How does an antibody grip a small helical protein whose surface mixes acidic side chains with greasy ones? Nonpolar groups gain from being covered, but a carboxylate that is stripped of water needs a positive charge or a hydrogen bond donor in return. A binder has to meet both demands at once. The target here is an acyl carrier protein from Actinomycetes, and the binder is an antibody Fv with a heavy and a light chain.

Target sequence: MPASDKTLDDVAEQLVAIWKSVLKTSDIDPDSNLHDLGATSLAAVRIRSRVRAQLGKEIDIVALLEHPTPRELAVLVVDAPAWSGPQAWHQIEWTPGV

Starting antibody: VH: QVQLQESGPGLVKPSETLSLTCTVSGGSVSSEYAIWGWIRQPPGKGLEWIGSIYHDGRTSYNPSLKSRVTISVDTSKNQFSLKMNSMTAADTAVYYCARLSVGTIISGGHEGLELRSYWGQGTLVTVSS VL: QSALTQPPSVSGAPGQRVAISCTGSSADLGRGSRVHWYQQLPRTAPKLLIYGSSNRPSGVPDRFSGSQSGTSASLVITGLQPEDEADYFCQSSGPRNYSYVFGTGTKVTVL

Folding the sequences together gives this model.
Amino acid sequence: MPASDKTLDDVAEQLVAIWKSVLKTSDIDPDSNLHDLGATSLAAVRIRSRVRAQLGKEIDIVALLEHPTPRELAVLVVDAPAWSGPQAWHQIEWTPGV
Amino acid sequence: QVQLQESGPGLVKPSETLSLTCTVSGGSVSSEYAIWGWIRQPPGKGLEWIGSIYHDGRTSYNPSLKSRVTISVDTSKNQFSLKMNSMTAADTAVYYCARLSVGTIISGGHEGLELRSYWGQGTLVTVSS
Amino acid sequence: QSALTQPPSVSGAPGQRVAISCTGSSADLGRGSRVHWYQQLPRTAPKLLIYGSSNRPSGVPDRFSGSQSGTSASLVITGLQPEDEADYFCQSSGPRNYSYVFGTGTKVTVL
Repeated sequence: MPASDKTLDDVAEQLVAIWKSVLKTSDIDPDSNLHDLGATSLAAVRIRSRVRAQLGKEIDIVALLEHPTPRELAVLVVDAPAWSGPQAWHQIEWTPGV
Repeated sequence: QVQLQESGPGLVKPSETLSLTCTVSGGSVSSEYAIWGWIRQPPGKGLEWIGSIYHDGRTSYNPSLKSRVTISVDTSKNQFSLKMNSMTAADTAVYYCARLSVGTIISGGHEGLELRSYWGQGTLVTVSS
Repeated sequence: QSALTQPPSVSGAPGQRVAISCTGSSADLGRGSRVHWYQQLPRTAPKLLIYGSSNRPSGVPDRFSGSQSGTSASLVITGLQPEDEADYFCQSSGPRNYSYVFGTGTKVTVL
């Protein structure tokens, strides 16, 4: 179900802050488009990592490319699955000797 | 350069199942940057989105068609497919496969985001009683 | 089925300006959804003409321009040429993952 307009606006503003941090510019608003800004593939990956870390959400990289503004992406982020965090190394099973 | 080609029967009897396959060349159906879709166009009419699939098998369907549509991906053949059950004369159309996501990343590292859209040539499917 | 609304046809003489509207509900175009435009020449597949409501891909002439305000988008063709005679479709990438909706289509006739 769609979130309220206030929730979407809050997420969009958090995405604006993420865009500013990753792209190293303050000239970002909710309608700033990654394609127009000349964002690199590394920038797209860094944005996904920030969405995971700061918003706790898992998004597909294609979602960034298909919804390349904070306003568009916010709709997907609100409904996205929770990010479970990095897998701890001790969860890697190793069976000696067999 | 990515190219898409539809294949399948051009004639289907009423109540039968349409089965179409899209073969992708010059690119990978497994791309994390691609959303693959099926679109149809009845003669002289507009485009209707049927559904889309991501490389991991997640799909989205047009709600008006969802009950009778299945889209799947076969990474070993670099193909994705459409099945549409219970065909009627109203389903007569040109069927297109396409890469519907317009944003992509140029391979090879730090290149910018790229905008591309690729469509197959389309295949006419006639439902004839 | 859901569709974005376009006029069925527009026409103009060579050199004139034509405009095509694309209107959606708030469910279709609300919440920041952007509009792409496709040109479909007779018996060919659609070709991307405008993306993100106002941007031209490389190779598209600057006589094509797009804009959006709220739930309404517009494609404008200035300096109309005979080769611009085609069907034009708007399309939303939608707010949900992997979902899309197309416009009803507009036939442009060059007189």

All structures and effects described here come from computation, and none has been measured. Residues are numbered sequentially along each chain, not by an antibody scheme, and antibody positions are labelled heavy or light.

At the outset, heavy Tyr33, Ile35, Ile105 and Leu113 lie against a nonpolar patch that includes the target's Ile61, Val62 and Leu65. Heavy Arg58 and light Asn97 and Tyr98 meet target Asp60, while light Tyr100 hydrogen bonds to target Glu66. Each trial is compared with the current lead, which begins as this starting antibody.

## Trial 1: heavy 35 and 101

What happens with heavy p.Ile35Asn in CDR-H1 and heavy p.Ser101Gly in CDR-H3? The pair is predicted to be severely damaging, and the current lead stays.

Heavy Ile35 rests on the target's Val62, while heavy Ser101 only grazes Val62 and Glu66. The variant cannot be placed reliably, so its contacts are unknown. A polar amide is plausibly a poor neighbour for valine, but this trial cannot divide the blame.

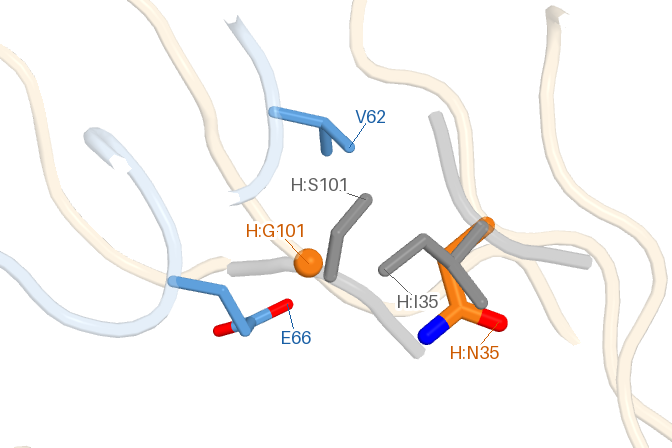
Heavy p.Ile35Asn and p.Ser101Gly are laid onto the earlier pose beside target Val62 and Glu66, with old side chains gray, new ones orange and target residues blue. Throughout, dashed lines are the polar contacts of just the one model drawn; only those that persist from model to model count as bonds in the text.

## Trial 2: heavy 101

How does heavy p.Ser101Gly fare alone? Computed binding goes down, and the substitution is dropped.

Glycine keeps a faint touch on target Glu66 and loses the one on Val62. That is little to lose, so added flexibility in CDR-H3 may contribute. The milder decline suggests that heavy Asn35 adds harm of its own in trial 1.

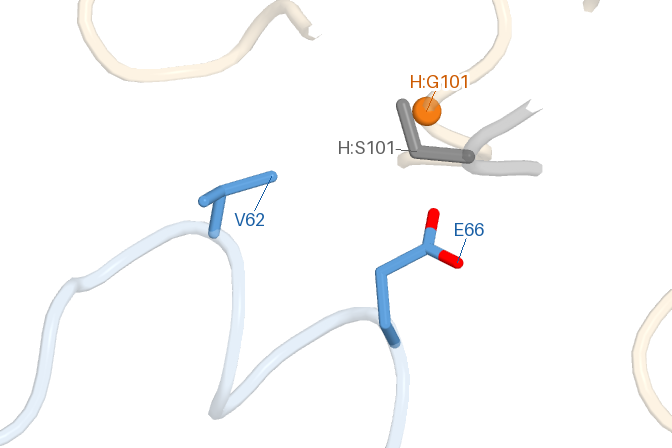
Heavy p.Ser101Gly is shown with target Val62 and Glu66.

## Trial 3: heavy 34

What does heavy p.Ala34Ile do in CDR-H1? It is predicted to be harmful and is not kept.

The alanine has only marginal contact with target Val62, and the variant has no dependable pose. Contacts therefore explain little, although a bulky, branched residue might disturb the loop between heavy Tyr33 and Ile35.

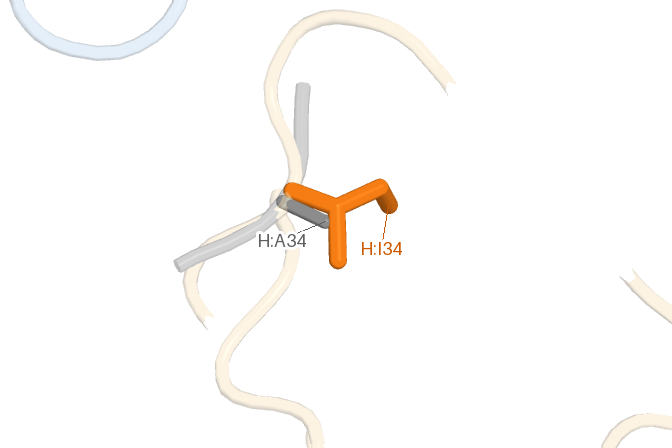
Heavy p.Ala34Ile is laid onto the earlier pose, with no target residue near enough to draw.

## Trial 4: light 55

What follows from light p.Asn55Arg in CDR-L2? It is predicted to boost binding greatly, and this variant becomes the current lead.

The asparagine makes no lasting contact, whereas arginine forms a salt bridge with the target's Asp36. Light Pro95 also comes to rest on target Leu76. The likely reason for the gain is that a long, positive side chain reaches a carboxylate that the short amide cannot.

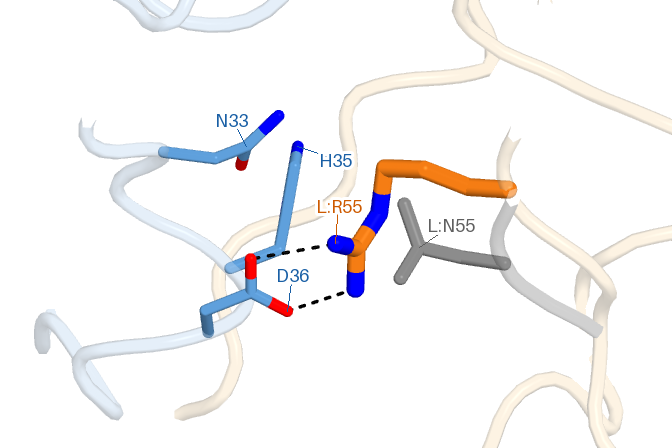
Light p.Asn55Arg is shown with target Asn33, His35 and Asp36.

## Trial 5: heavy 108 and light 32

How do heavy p.Gly108Arg in CDR-H3 and light p.Gly32Leu in CDR-L1 perform together? They are predicted to diminish binding, so neither is carried forward.

Heavy 108 has no stable contact before or after. Light 32 trades a backbone hydrogen bond to target His67 for packing against Val75. Light Pro95 picks up contact with His67, but light Arg31 loses its hold on target Leu8 and Asp9. The leucine may displace its loop, though the heavy substitution could also matter.

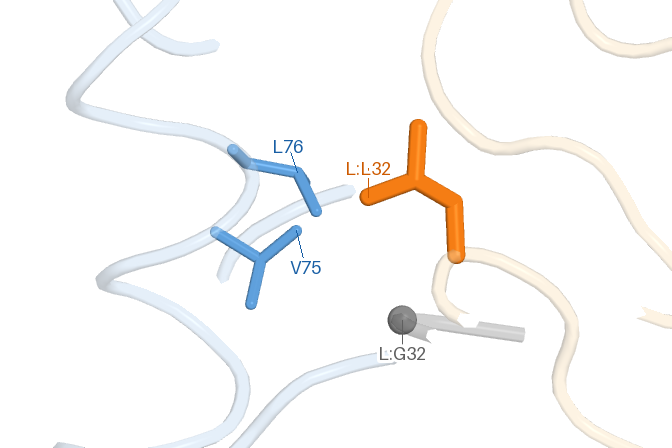
Light p.Gly32Leu is shown with target Val75 and Leu76, the old binder laid onto the new pose.

## Trial 6: light 98

What is the effect of light p.Tyr98Arg in CDR-L3? Computed binding falls sharply, and the current lead is unchanged.

The tyrosine hydrogen bonds to target Asp60 and lies against both Asp60 and Val62. Arginine merely brushes target Ala63, Glu66 and Leu76, forming no salt bridge. Heavy Asp56 also ends up near target Asp60, where the like charges should repel. In this setting, useful contacts appear to be surrendered for an unpaired charge.

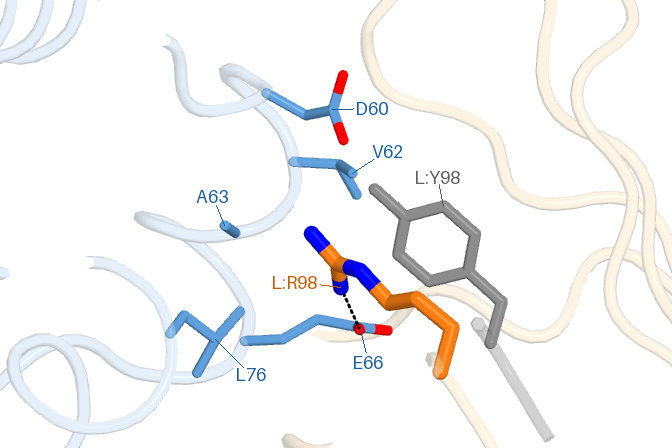
Light p.Tyr98Arg is shown with target Asp60, Val62, Ala63, Glu66 and Leu76.

## Trial 7: heavy 100 and light 34

What comes of heavy p.Leu100Tyr in CDR-H3 with light p.Arg34Leu in CDR-L1? The combination is predicted to be tolerated, without displacing the current lead.

Heavy 100 remains peripheral, skimming target Val62 instead of Glu66. Light 34 gives up its salt bridge to target Glu72, but the leucine still leans on that residue and adds Pro68. Nonpolar contact may compensate for the lost charge pair.

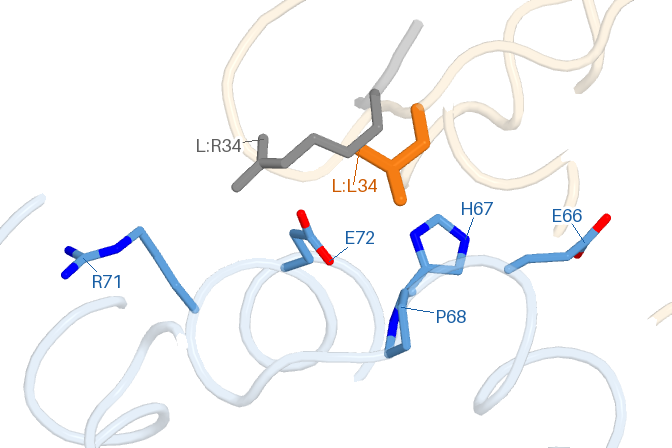
Light p.Arg34Leu is shown with target Glu66, His67, Pro68, Arg71 and Glu72.

## Trial 8: light 98

How does light p.Tyr98Ser compare? It is predicted to be damaging and is set aside.

Serine has a hydroxyl but apparently lacks the reach to use it, and the contacts with target Asp60 and Val62 disappear. The antibody shifts, bringing heavy Ser101, heavy Val102 and light Arg34 against target Val62, Glu66 and His67, respectively. These gains seem insufficient, since heavy Tyr54 also leaves target Asp60 and light Arg31 loses its salt bridge to Asp9.

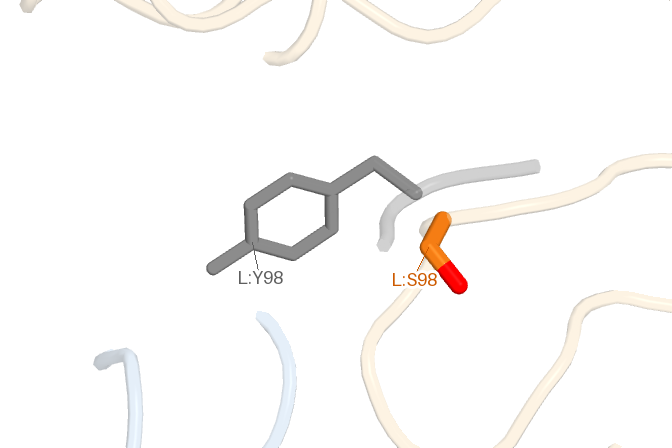
Light p.Tyr98Ser is shown with the old binder laid onto the new pose and no target residue near enough to draw.

## Trial 9: heavy 112 and light 98

What if heavy p.Gly112Ser in CDR-H3 accompanies light p.Tyr98Arg? The pair is predicted to be advantageous, and both substitutions join light Arg55 in the current lead.

The antibody repositions, and light Arg98 now forms salt bridges with target Asp60 and Glu66 while lying against Ala63 and Leu76. Heavy Arg58 releases Asp60, and light Ser93 gains a backbone hydrogen bond with target His67.

Heavy Ser112 only just reaches target Ala39, where glycine had no steady contact, yet it is the sole difference from trial 6. It may restrict CDR-H3 in a way that favors a pose where the arginine finds partners. The serine is not tested alone, so the benefit belongs to the combination.

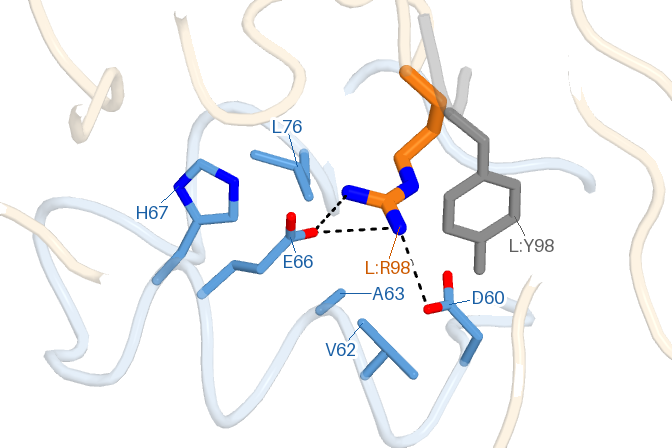
Light p.Tyr98Arg is shown with target Asp60, Val62, Ala63, Glu66, His67 and Leu76, the old binder laid onto the new pose.

## Trial 10: heavy 35 and light 96

Where do heavy p.Ile35Leu and light p.Arg96Gly, in CDR-L3, take the design? They are predicted to be very harmful, and both are discarded.

Heavy Ile35 sits on target Val62, and light Arg96 lightly touches target Pro2, Val75 and Asp79. No trustworthy pose emerges for the variant. Isoleucine's particular shape may matter, or glycine may loosen CDR-L3, and the two cannot be separated.

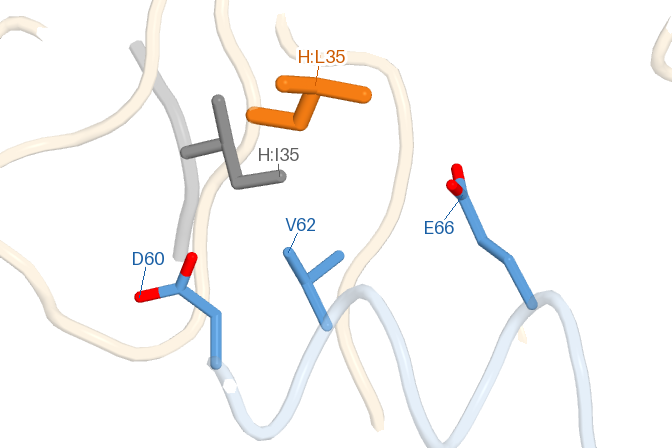
Heavy p.Ile35Leu is shown with target Asp60, Val62 and Glu66.

## Trial 11: heavy 32

What does heavy p.Glu32Asp change in CDR-H1? It is predicted to be harmless but no real gain, so glutamate stays.

Either acid forms a salt bridge with the target's Arg48, suggesting that charge matters more than length here. Elsewhere, light Ser93 gains a hydrogen bond to target His67, and light Arg98 slips off Ala63.

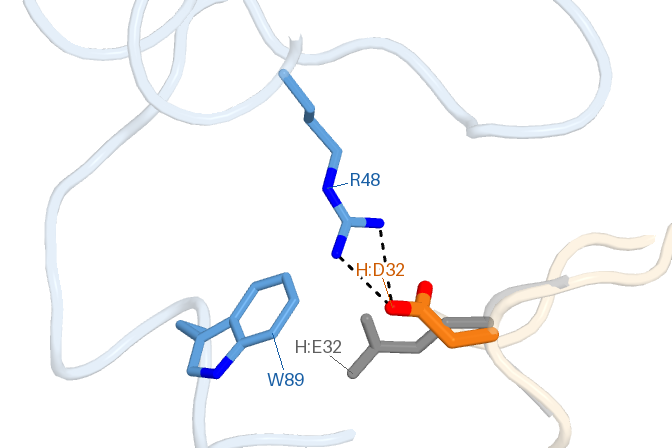
Heavy p.Glu32Asp is shown with target Arg48 and Trp89.

## Trial 12: heavy 113 and light 31

What results from heavy p.Leu113Glu in CDR-H3 plus light p.Arg31Leu in CDR-L1? Computed binding goes down steeply, and the current lead stands.

Heavy Leu113 covers target Ala39, Thr40, Ser41 and Leu65, an uncharged surface that glutamate fails to engage. Light Arg31 pairs with target Asp5 and Asp9 and packs against Leu8 and Val75, despite the nearby positive charge of Arg71. Its leucine replacement contacts only Arg71.

The pose moves, restoring heavy Arg58's salt bridge to target Asp60 but pulling heavy Leu100 off Val62 and heavy Val102 off Ile61 and Val62. Either substitution could be responsible.

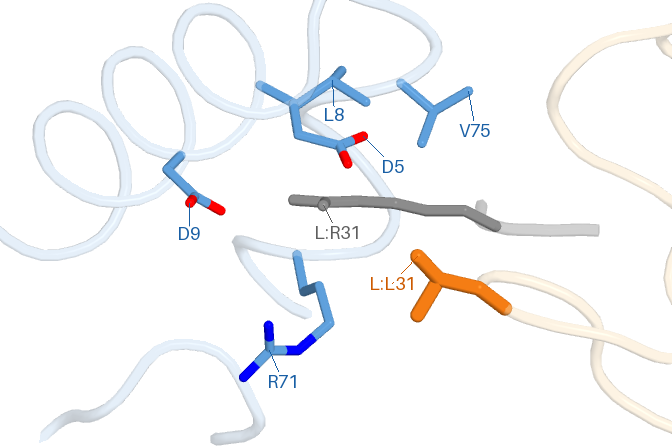
Light p.Arg31Leu is shown with target Asp5, Leu8, Asp9, Arg71 and Val75.

## Trial 13: heavy 57 and light 31

How does the design respond to heavy p.Gly57Asn in CDR-H2 with light p.Arg31Phe? Computed binding holds about level, and neither is adopted.

Heavy 57 loses a glancing contact with target Trp94. Light Phe31 cannot form the salt bridges, but it stays on target Val75 and packs against Arg71 without charge repulsion. Light Arg96 gains a salt bridge to target Asp79, light Arg34 moves its packing from Glu72 to Pro68, and heavy Leu115 leaves Glu66. These exchanges may balance, suggesting that a charge at light 31 is not indispensable.

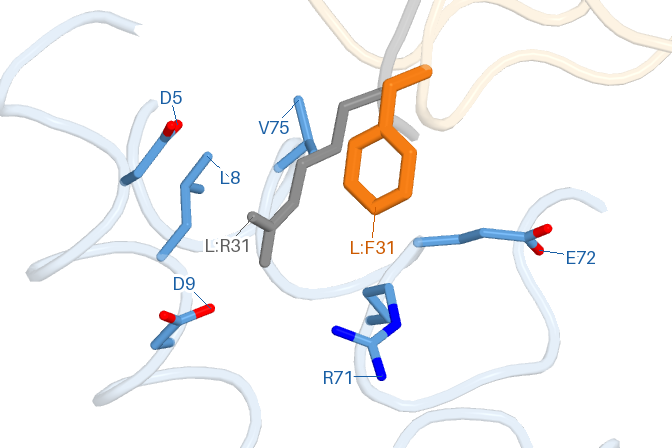
Light p.Arg31Phe is shown with target Asp5, Leu8, Asp9, Arg71, Glu72 and Val75.

## Trial 14: heavy 111

What happens with heavy p.Glu111Phe in CDR-H3? It is predicted to diminish binding drastically and is rejected.

The glutamate lies against target Thr40 and hydrogen bonds to both the backbone and side chain of Ser41. Phenylalanine cannot make those bonds and only skims the area. As the pose shifts, light Arg98 loses its salt bridge to target Asp60 and its packing on Ala63, and heavy Leu115 leaves Glu66. The glutamate therefore seems to help position the wider interface.

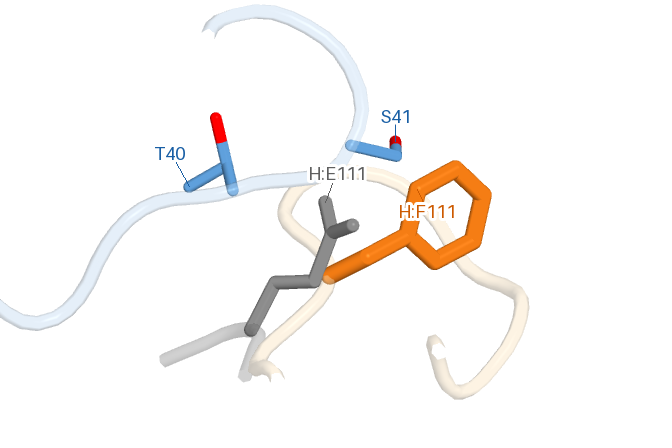
Heavy p.Glu111Phe is shown with target Thr40 and Ser41.

## Trial 15: light 31 and 34

How do light p.Arg31His and light p.Arg34Tyr work together in CDR-L1? The pair is predicted to be highly damaging, leaving the current lead in place.

Light His31 retains only a faint contact with target Val75. Light Tyr34 packs against target Pro68 and Glu72, replacing the salt bridge to Glu72 with a hydrogen bond. Heavy His55 gains a hydrogen bond to target Arg48, but heavy Glu111 loses its bonds to Ser41 and heavy Leu115 leaves Glu66. Removing both positive charges beside an acidic surface may be too much, though neither substitution is isolated.

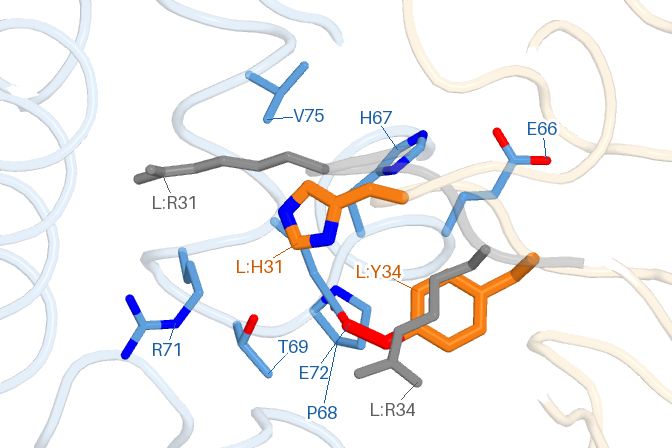
Light p.Arg31His and p.Arg34Tyr are shown with target Glu66, His67, Pro68, Thr69, Arg71, Glu72 and Val75.

## Trial 16: light 31

What does light p.Arg31Pro do alone? Computed binding drops a long way, and the arginine is retained.

Proline keeps none of the contacts with target Asp5, Leu8, Asp9 or Val75, and it constrains the backbone. In the shifted pose, heavy Tyr33, Arg58 and Val102 gain contacts with target Leu65, Asp60 and Glu66, respectively, but heavy Leu100 and Val102 lose packing on the Ile61 and Val62 patch. Among the residues tried at light 31, only arginine and phenylalanine lie firmly on Val75, which may be why their designs fare best.

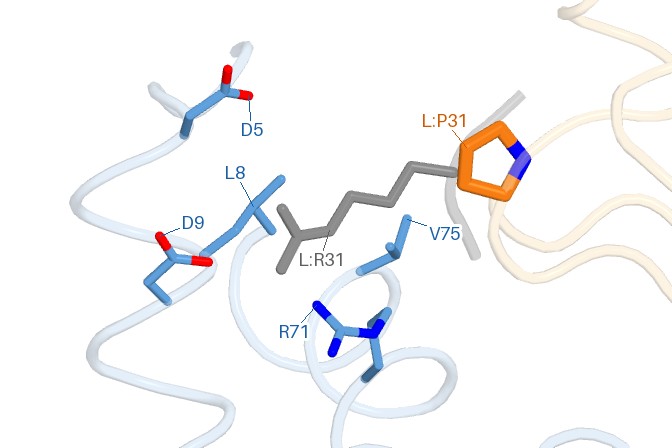
Light p.Arg31Pro is shown with target Asp5, Leu8, Asp9, Arg71 and Val75.

## What the target wants

The best design is the one from trial 9, carrying light p.Asn55Arg, light p.Tyr98Arg and heavy p.Gly112Ser. Its interface is modelled with confidence, and its predicted binding is far stronger than that of the starting antibody.

Final antibody: VH: QVQLQESGPGLVKPSETLSLTCTVSGGSVSSEYAIWGWIRQPPGKGLEWIGSIYHDGRTSYNPSLKSRVTISVDTSKNQFSLKMNSMTAADTAVYYCARLSVGTIISGGHESLELRSYWGQGTLVTVSS VL: QSALTQPPSVSGAPGQRVAISCTGSSADLGRGSRVHWYQQLPRTAPKLLIYGSSRRPSGVPDRFSGSQSGTSASLVITGLQPEDEADYFCQSSGPRNRSYVFGTGTKVTVL

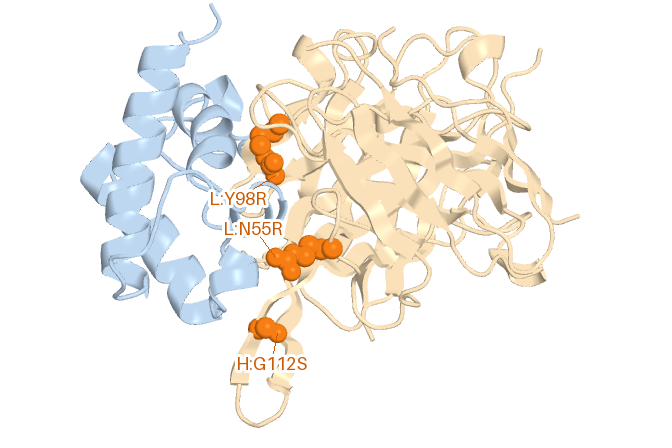
The final complex is shown with the target pale blue, the binder pale orange and the side chains that differ from the start as orange spheres.

The predictions favor long, positive side chains that actually reach the target's acids. Light Arg55, facing target Asp36, is the clearest case. Light Arg98 serves target Asp60 and Glu66 when heavy Ser112 is present, while tyrosine does better with glycine at heavy 112. Light 31 appears to need a large side chain that covers target Val75, and light 34 can give up its charge in at least one combination.

On the heavy chain, the modelled interface relies on hydrophobic residues at 33, 35, 100, 102 and 113 around the target's Ile61, Val62 and Leu65. The predictions also favor a hydrogen bond acceptor such as glutamate at heavy 111 for target Ser41, and they accept either acid at heavy 32 opposite target Arg48.

They argue against isoleucine at heavy 34, glycine at heavy 101, phenylalanine at heavy 111, serine at light 98 and proline at light 31. Paired substitutions add less certain warnings against replacing heavy Ile35, charging heavy 113, enlarging light Gly32 or removing both CDR-L1 arginines at once.